The target was antibiotic biosynthesis monooxygenase from Actinomycetes.

Target sequence: MSVCVAILRAKPEHAGEVEATLRDIAAVTRDEEGAVAFVLHRQGPDTFIIYEKYVDDAAREAHFAMPYVSGFVARFGELLVAEPQIEFAEELAGFTR

Starting antibody Fv, numbered sequentially along each chain: VH: QVQLQESGPGLVKPSETLSLTCTVSGFSDKNAVWHWVRQAPGKGLEWLGVILSVGAKNYNTPFTSRLTISVDTSKNQFSLKLSSVTAADTAVYYCARLDEKGVWHWGQGTLVTVSS VL: EIVLTQSPDFQSVTPKEKVTITCRASQSVRSNLHWYQQKPDQSPKLLIKHASTLVSGIPSRFSGSGSGTDFTLTINSLEAEDAATYYCQQEYGKYITFGQGTKLEIK

Co-folded model of the target and the binder:
């Protein structure tokens, strides 16, 4: 399992658009065969944290190349106060209820 | 301002590989998103695929077995190879970049004719 | 794959009139639909992004509306320079698709 954790800090004037975009990405990502989890979190009005899980690294890379994701990636400089923090990890243990 | 220019042979024989390069001026963004689109004479626009500067890519389904898109950031170039071409692959080929405001910037386009 | 169907395929129009072009998606694209203008021997030019946002530098006579599956491009008070082929494009699905195009000619 390939894990991605992303932290995005929106410019205040764009926070609504960033949230709406991330909600749309979450909805469409549900239809990706290799996507296991995509959970959008808010930390304060302008900060978003996303937990993502994919069957493997290839599925994760395919997700970033989807037009609904790459279109957002291209706009990071316009929408965010800085480059997002994006960390990749291997799942070792855990549960969901 | 980013400028894009397609280059490559204008004539390709059937069954051979069509090869194009897009040269980009002003390229410096690791978040860059690059597309290839084509348009057969008198027809509409057909998306071929996308590549990110970091190498992640996605191809339109009809082309998954024949298409290779690649990027060379040291040369400010990205490339398209389409193998096993037929007359149906005759088209104007466009490269394009998606900018920070969600706007596609298109190259001039280059006509590739597939003919014996 | 999301199919975009434009209407009409062709329209001959008189200057100063209002023109509407429609684009129907085979499934919801929410607001992730864009409109392009293409003149002969030129690359496509983006007019409207995200269904209704006018791109900087595009005349205000162009407007877009709709969401989900039904979208409209409107040209209020057509000018002669607006003779072109118009395409809708979606970036919502796994693959980018375009409508078949609508050709506008001036009477």
């Amino acid at each position: 399992m390939s894990v991605c954790v992303a932290i995005l800090r929106a410019k205040p004037e764009h926070a609504g658009e960033v949230e709406a975009t991330l909600r749309d990405i979450a909805a469409v990502t549900r239809d990706e065969e290799g996507a296991v989890a995509f959970v959008l979190h808010r930390q304060g009005p302008d900060t978003f944290i996303i937990y993502e899980k994919y069957v493997d690294d290839a599925a994760r890379e395919a997700h970033f190349a989807m037009p609904y994701v790459s279109g957002f990636v291209a706009r990071f400089g316009e929408l965010l106060v800085a480059e997002p923090q994006i960390e990749f990890a291997e799942e070792l243990a855990g549960f969901t209820r | 301002q980013v400028q894009l220019q397609e280059s490559g042979p204008g004539l390709v024989k059937p069954s051979e590989t069509l090869s194009l390069t897009c040269t980009v001026s002003g390229f410096s963004d690791k978040n860059a998103v690059w597309h290839w689109v084509r348009q057969a004479p008198g027809k509409g626009l057909e998306w071929l695929g996308v590549i990110l500067s970091v190498g992640a890519k996605n191809y339109n389904t009809p082309f998954t077995s024949r298409l290779t898109i690649s990027v060379d950031t040291s040369k400010n170039q990205f490339s398209l190879k389409l193998s096993s071409v037929t007359a149906a692959d005759t088209a104007v080929y466009y490269c394009a970049r998606l900018d920070e405001k969600g706007v596609w910037h298109w190259g001039q386009g280059t006509l590739v004719t597939v003919s014996s | 794959e999301i199919v975009l169907t434009q209407s009409p395929d062709f329209q001959s129009v008189t200057p100063k009139e209002k023109v509407t072009i429609t684009c129907r998606a085979s499934q919801s694209v929410r607001s992730n639909l864009h409109w392009y203008q293409q003149k002969p021997d030129q690359s496509p030019k983006l007019l409207i992004k995200h269904a209704s946002t006018l791109v900087s530098g595009i005349p205000s006579r162009f407007s877009g509306s709709g969401s989900g599956t039904d979208f409209t491009l409107t040209i209020n008070s057509l000018e002669a320079e607006d003779a072109a082929t118009y395409y809708c494009q979606q970036e919502y699905g796994k693959y980018i698709t375009f409508g078949q195009g609508t050709k506008l000619e001036i009477k």

All structures and binding effects described here were computational predictions, not measurements.

## Light-chain I96M

The first variant changed I to M at light-chain position 96, where isoleucine rested against target P67. Predicted affinity fell, and the starting design remained the parent sequence. Methionine only grazed P67, and heavy-chain L52 lost contact with target S70. A compact, branched side chain probably fitted the proline ring better.

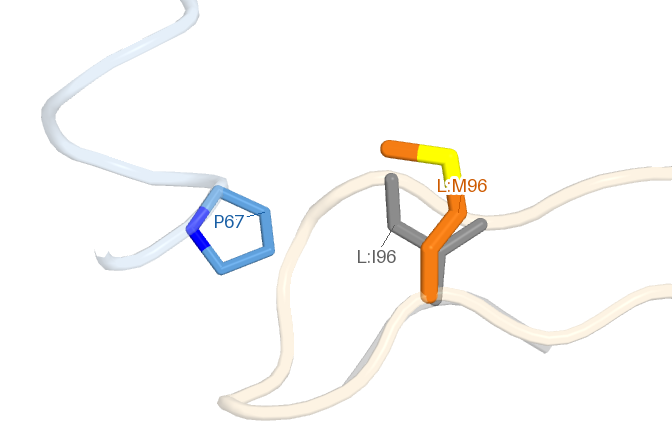
Light-chain I96M beside target P67, with the old side chain gray, the new one orange and the target blue. The close-ups each come from a single predicted structure, whose polar contacts are dashed; the text goes by what most predictions agree on, which may be fewer bonds.

## Light-chain G93E

G was changed to E at light-chain position 93, which lightly touched target P67 and Y68. The variant was predicted to bind more weakly and was dropped. Glutamate added no packing, while neighboring light-chain K94 lost its hydrogen bond to the target D31 backbone and its contact with E32. The substitution may have disturbed the loop that positioned this lysine.

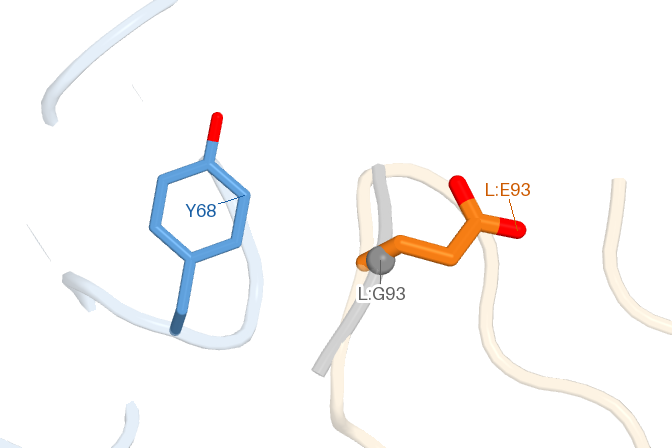
Light-chain G93E near target Y68.

## Heavy-chain V33L

The substitution of V to L at heavy-chain position 33 enlarged a residue seated against target S70 and A74. Predicted affinity fell sharply, so valine was retained. Leucine kept only S70, and the binding pose shifted. The light chain gained contacts, but heavy-chain N31 lost target V73 and E83, and heavy-chain L52 lost S70. The site apparently had little room to spare.

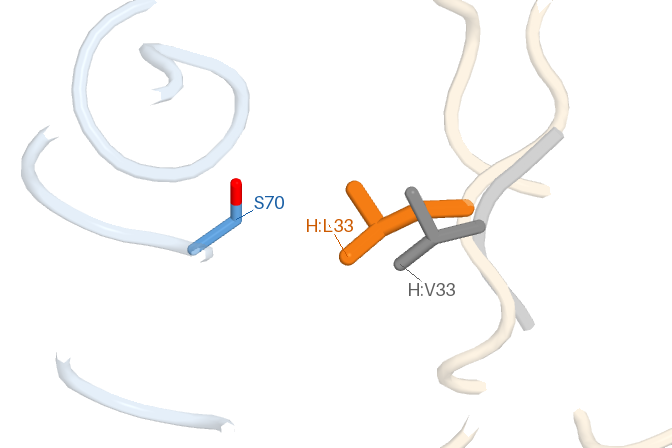
Heavy-chain V33L beside target S70, with the old binder superimposed on the new pose.

## Heavy-chain N58Q

At heavy-chain position 58, which lay against target A65, N was changed to Q. Predicted affinity was essentially unchanged, and the parent sequence stood. The longer amide reached target M66 as well as A65, without evident benefit.

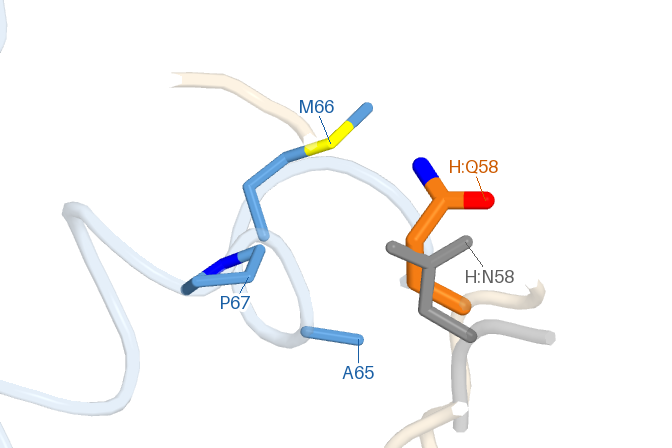
Heavy-chain N58Q with target A65, M66 and P67.

## Heavy-chain N31W

N was changed to W at heavy-chain position 31, where asparagine contacted target V73 and hydrogen-bonded to E83. The variant was predicted to bind more tightly and became the parent sequence. Tryptophan packed against target F64, V73, F76 and I86, and heavy-chain K30 formed a salt bridge with E83. Heavy-chain L52 traded target S70 for F64, while light-chain K94 lost target E32. Covering a hydrophobic patch with the broad indole ring probably drove the gain, with the salt bridge offsetting the lost hydrogen bond.

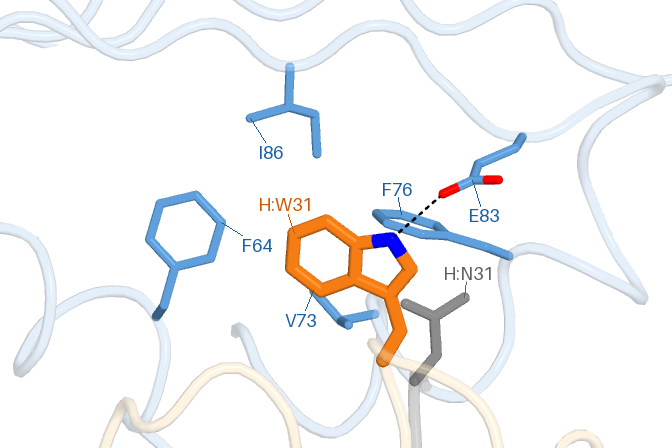
Heavy-chain N31W among target F64, V73, F76, E83 and I86.

## Heavy-chain D99E

The next variant changed D to E at heavy-chain position 99, in marginal contact with target A74. It was a poorer predicted binder and was set aside. Glutamate made the same faint contact, so the interface offered no clear explanation.

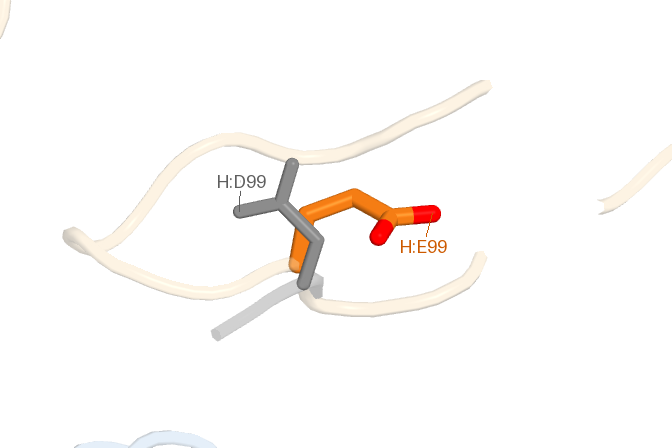
Heavy-chain D99E, with no target residue near enough to show.

## Light-chain R30Q

R was changed to Q at light-chain position 30, where arginine packed against target D24 and formed a salt bridge with it. Predicted affinity held about level, and arginine stayed. Glutamine scarcely reached D24, and heavy-chain L52 lost target F64. The salt bridge seemed to contribute little net stability to the modelled complex.

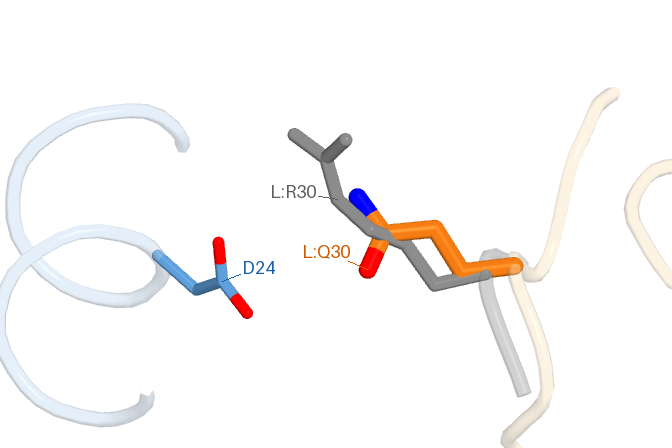
Light-chain R30Q opposite target D24.

## Heavy-chain L98M

Heavy-chain position 98, which leaned on target A74, was changed from L to M. The variant was predicted to bind about as well and was not adopted. Methionine kept A74 and added target G71, though its greater flexibility may have cancelled any benefit.

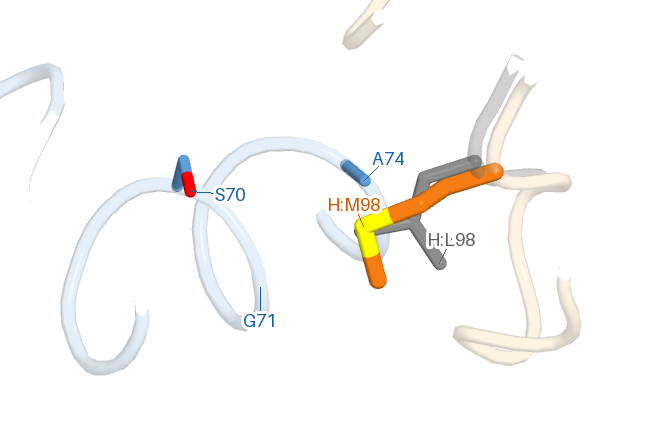
Heavy-chain L98M with target S70, G71 and A74.

## Light-chain S31T

S was changed to T at light-chain position 31, which had no consistent contact with the target. Predicted affinity hardly moved, and serine remained. Threonine did not engage the target either, which probably explained why its extra methyl group mattered so little.

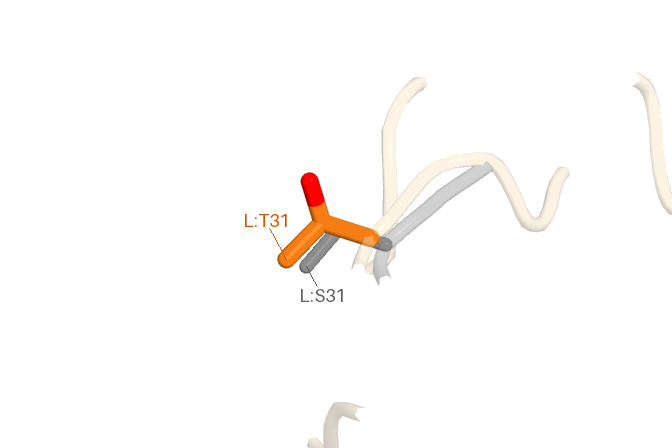
Light-chain S31T, with no target residue in range.

## Light-chain K94G

At light-chain position 94, K was changed to G. The lysine had hydrogen-bonded to the backbone of target D31 and lain against M66. The substitution was predicted to destabilize the complex greatly and was discarded. Glycine merely brushed target M66 and P67, and heavy-chain L52 lost target F64. Lysine probably served twice, supplying both a hydrogen-bond donor and a hydrocarbon stem for packing.

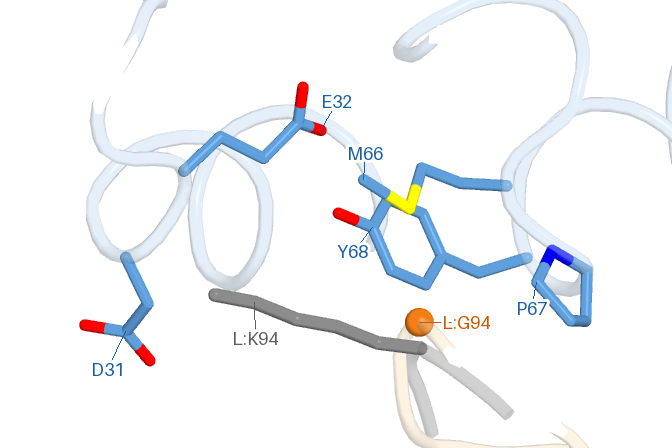
Light-chain K94G with target D31, E32, M66, P67 and Y68.

## Heavy-chain E100W

E was changed to W at heavy-chain position 100, where glutamate contacted target G77 and hydrogen-bonded to the E78 backbone. The variant was predicted to bind worse, so glutamate was kept. Tryptophan still met G77 and made a backbone-to-backbone hydrogen bond with E78. Light-chain H50 gained target R75, but heavy-chain W31 lost target F76. The added bulk may have loosened the fit of W31 on its hydrophobic patch.

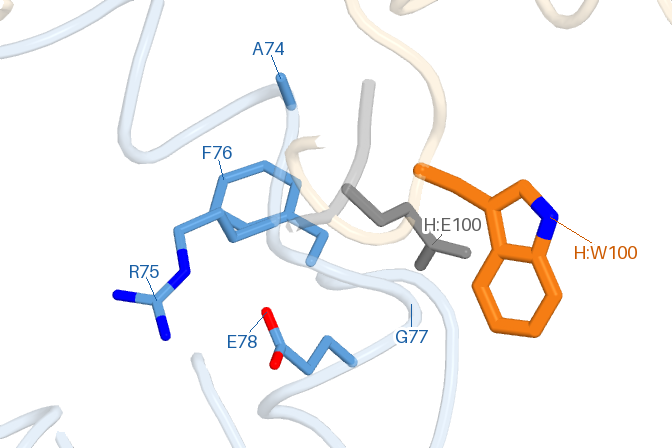
Heavy-chain E100W alongside target A74 through E78.

## Light-chain Y95F

The substitution of Y to F at light-chain position 95 removed a hydroxyl from a residue that skimmed target P67. The variant was a comparable predicted binder and was not carried forward. Phenylalanine touched P67 just as lightly, suggesting that the hydroxyl had little role.

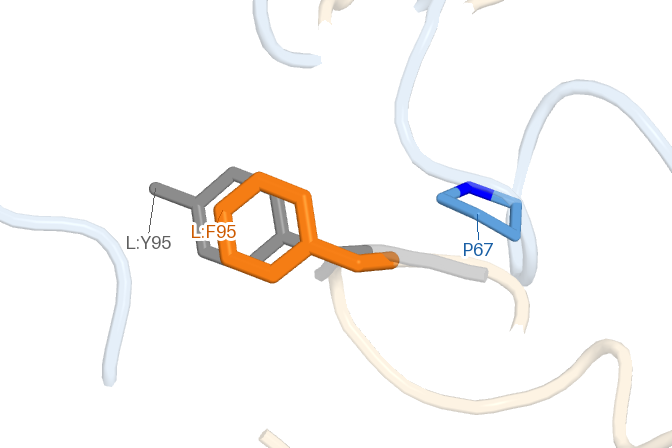
Light-chain Y95F near target P67.

## Heavy-chain A56P

A was changed to P at heavy-chain position 56, which sat against target E61. Predicted affinity stayed much the same, and alanine was retained. Proline contacted target F64 instead. Heavy-chain K30 and W31 gained packing on target E83, and W31 reached P84 but lost I86. Heavy-chain L52 and N58 lost target F64 and A65, respectively. These gains and losses apparently balanced.

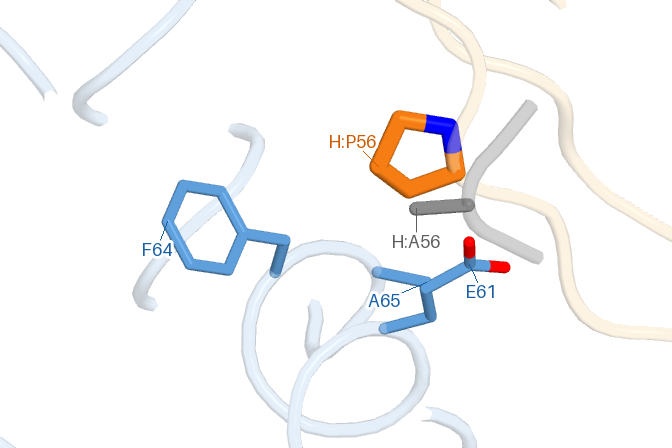
Heavy-chain A56P with target E61, F64 and A65.

## Light-chain G93T

Light-chain position 93, in faint contact with target P67 and Y68, was changed from G to T. Predicted affinity fell, leaving the parent sequence in place. Threonine grazed only P67, too small a difference to explain the result. Since glutamate had also fared worse, the loop may have needed the small size or backbone freedom of glycine.

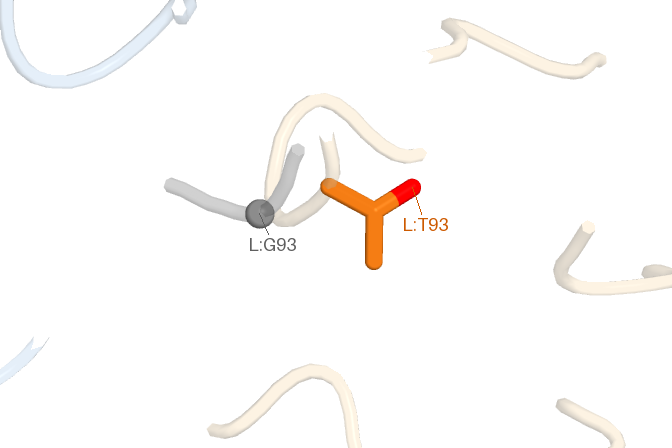
Light-chain G93T, with no target residue close enough to appear.

## Light-chain I96W

I was changed to W at light-chain position 96, the residue resting on target P67. The substitution was predicted to destabilize the complex and was dropped. Tryptophan still packed against P67, so lost contact was not the explanation. Together with the methionine variant, this suggested that isoleucine's shape mattered more than hydrophobic bulk.

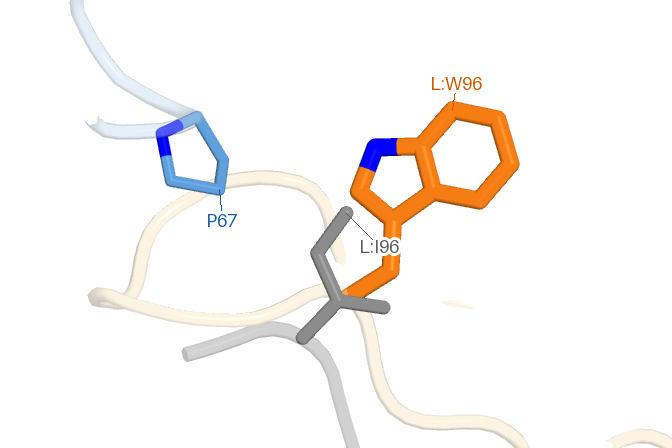
Light-chain I96W beside target P67.

## Heavy-chain L52Q

At heavy-chain position 52, where leucine lay against target F64 and A65, L was changed to Q. The variant was predicted to bind far more weakly, and leucine stayed. Glutamine hydrogen-bonded to the F64 backbone and packed against target S70. Heavy-chain W31 exchanged target I86 for E83 and P84, while heavy-chain A56 gained F64. The new hydrogen bond probably could not repay the lost nonpolar packing and the cost of stripping water from an amide.

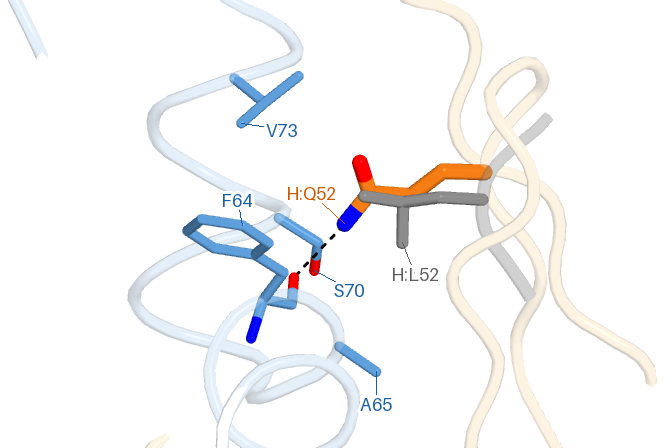
Heavy-chain L52Q among target F64, A65, S70 and V73.

## Light-chain Y92F

Y was changed to F at light-chain position 92, where tyrosine contacted target V28. Predicted affinity rose sharply, and the variant became the parent sequence. Phenylalanine packed against target D24, V28 and Y68, and light-chain H50 gained target R75. Without a hydroxyl to accommodate, the ring probably settled more closely against this helical surface.

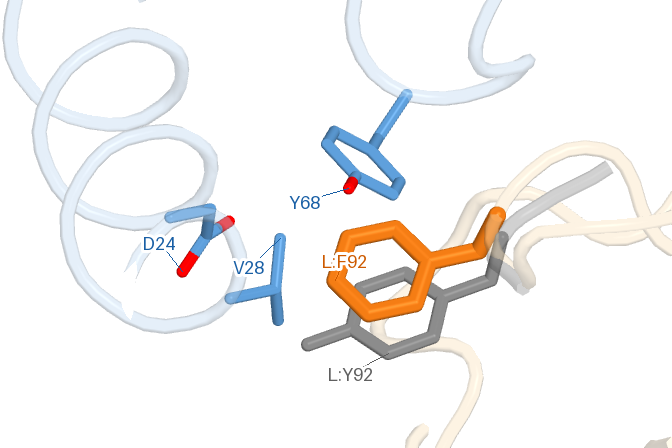
Light-chain Y92F with target D24, V28 and Y68.

## What the predictions favored

The best design carried two substitutions, N to W at heavy-chain position 31 and Y to F at light-chain position 92. It was predicted to bind far better than the starting design, and its interface was modelled with confidence.

Final sequence: VH: QVQLQESGPGLVKPSETLSLTCTVSGFSDKWAVWHWVRQAPGKGLEWLGVILSVGAKNYNTPFTSRLTISVDTSKNQFSLKLSSVTAADTAVYYCARLDEKGVWHWGQGTLVTVSS VL: EIVLTQSPDFQSVTPKEKVTITCRASQSVRSNLHWYQQKPDQSPKLLIKHASTLVSGIPSRFSGSGSGTDFTLTINSLEAEDAATYYCQQEFGKYITFGQGTKLEIK

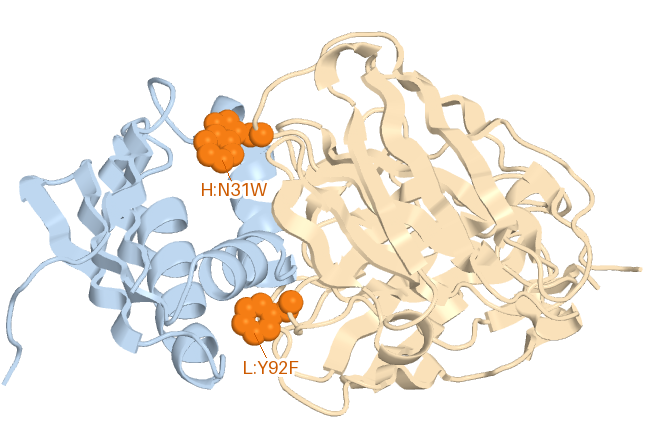
The final complex, with the target pale blue, the antibody pale orange and the substituted side chains as orange spheres.

The predictions favored aromatic rings at two sites: tryptophan at heavy-chain position 31 over target F64, V73, F76 and I86, and phenylalanine at light-chain position 92 against target D24, V28 and Y68. They also favored closely fitted aliphatic residues, with heavy-chain V33 on target S70 and A74, heavy-chain L52 on target F64 and A65, and light-chain I96 on target P67. Light-chain K94, reaching target M66 and the D31 backbone, appeared important, whereas the salt bridge from light-chain R30 appeared dispensable.

The predictions argued against extra bulk at heavy-chain positions 33, 99 and 100, a polar amide at heavy-chain position 52, and a flexible or oversized side chain at light-chain position 96. They likewise disfavored adding a side chain at light-chain position 93 or removing the one at position 94.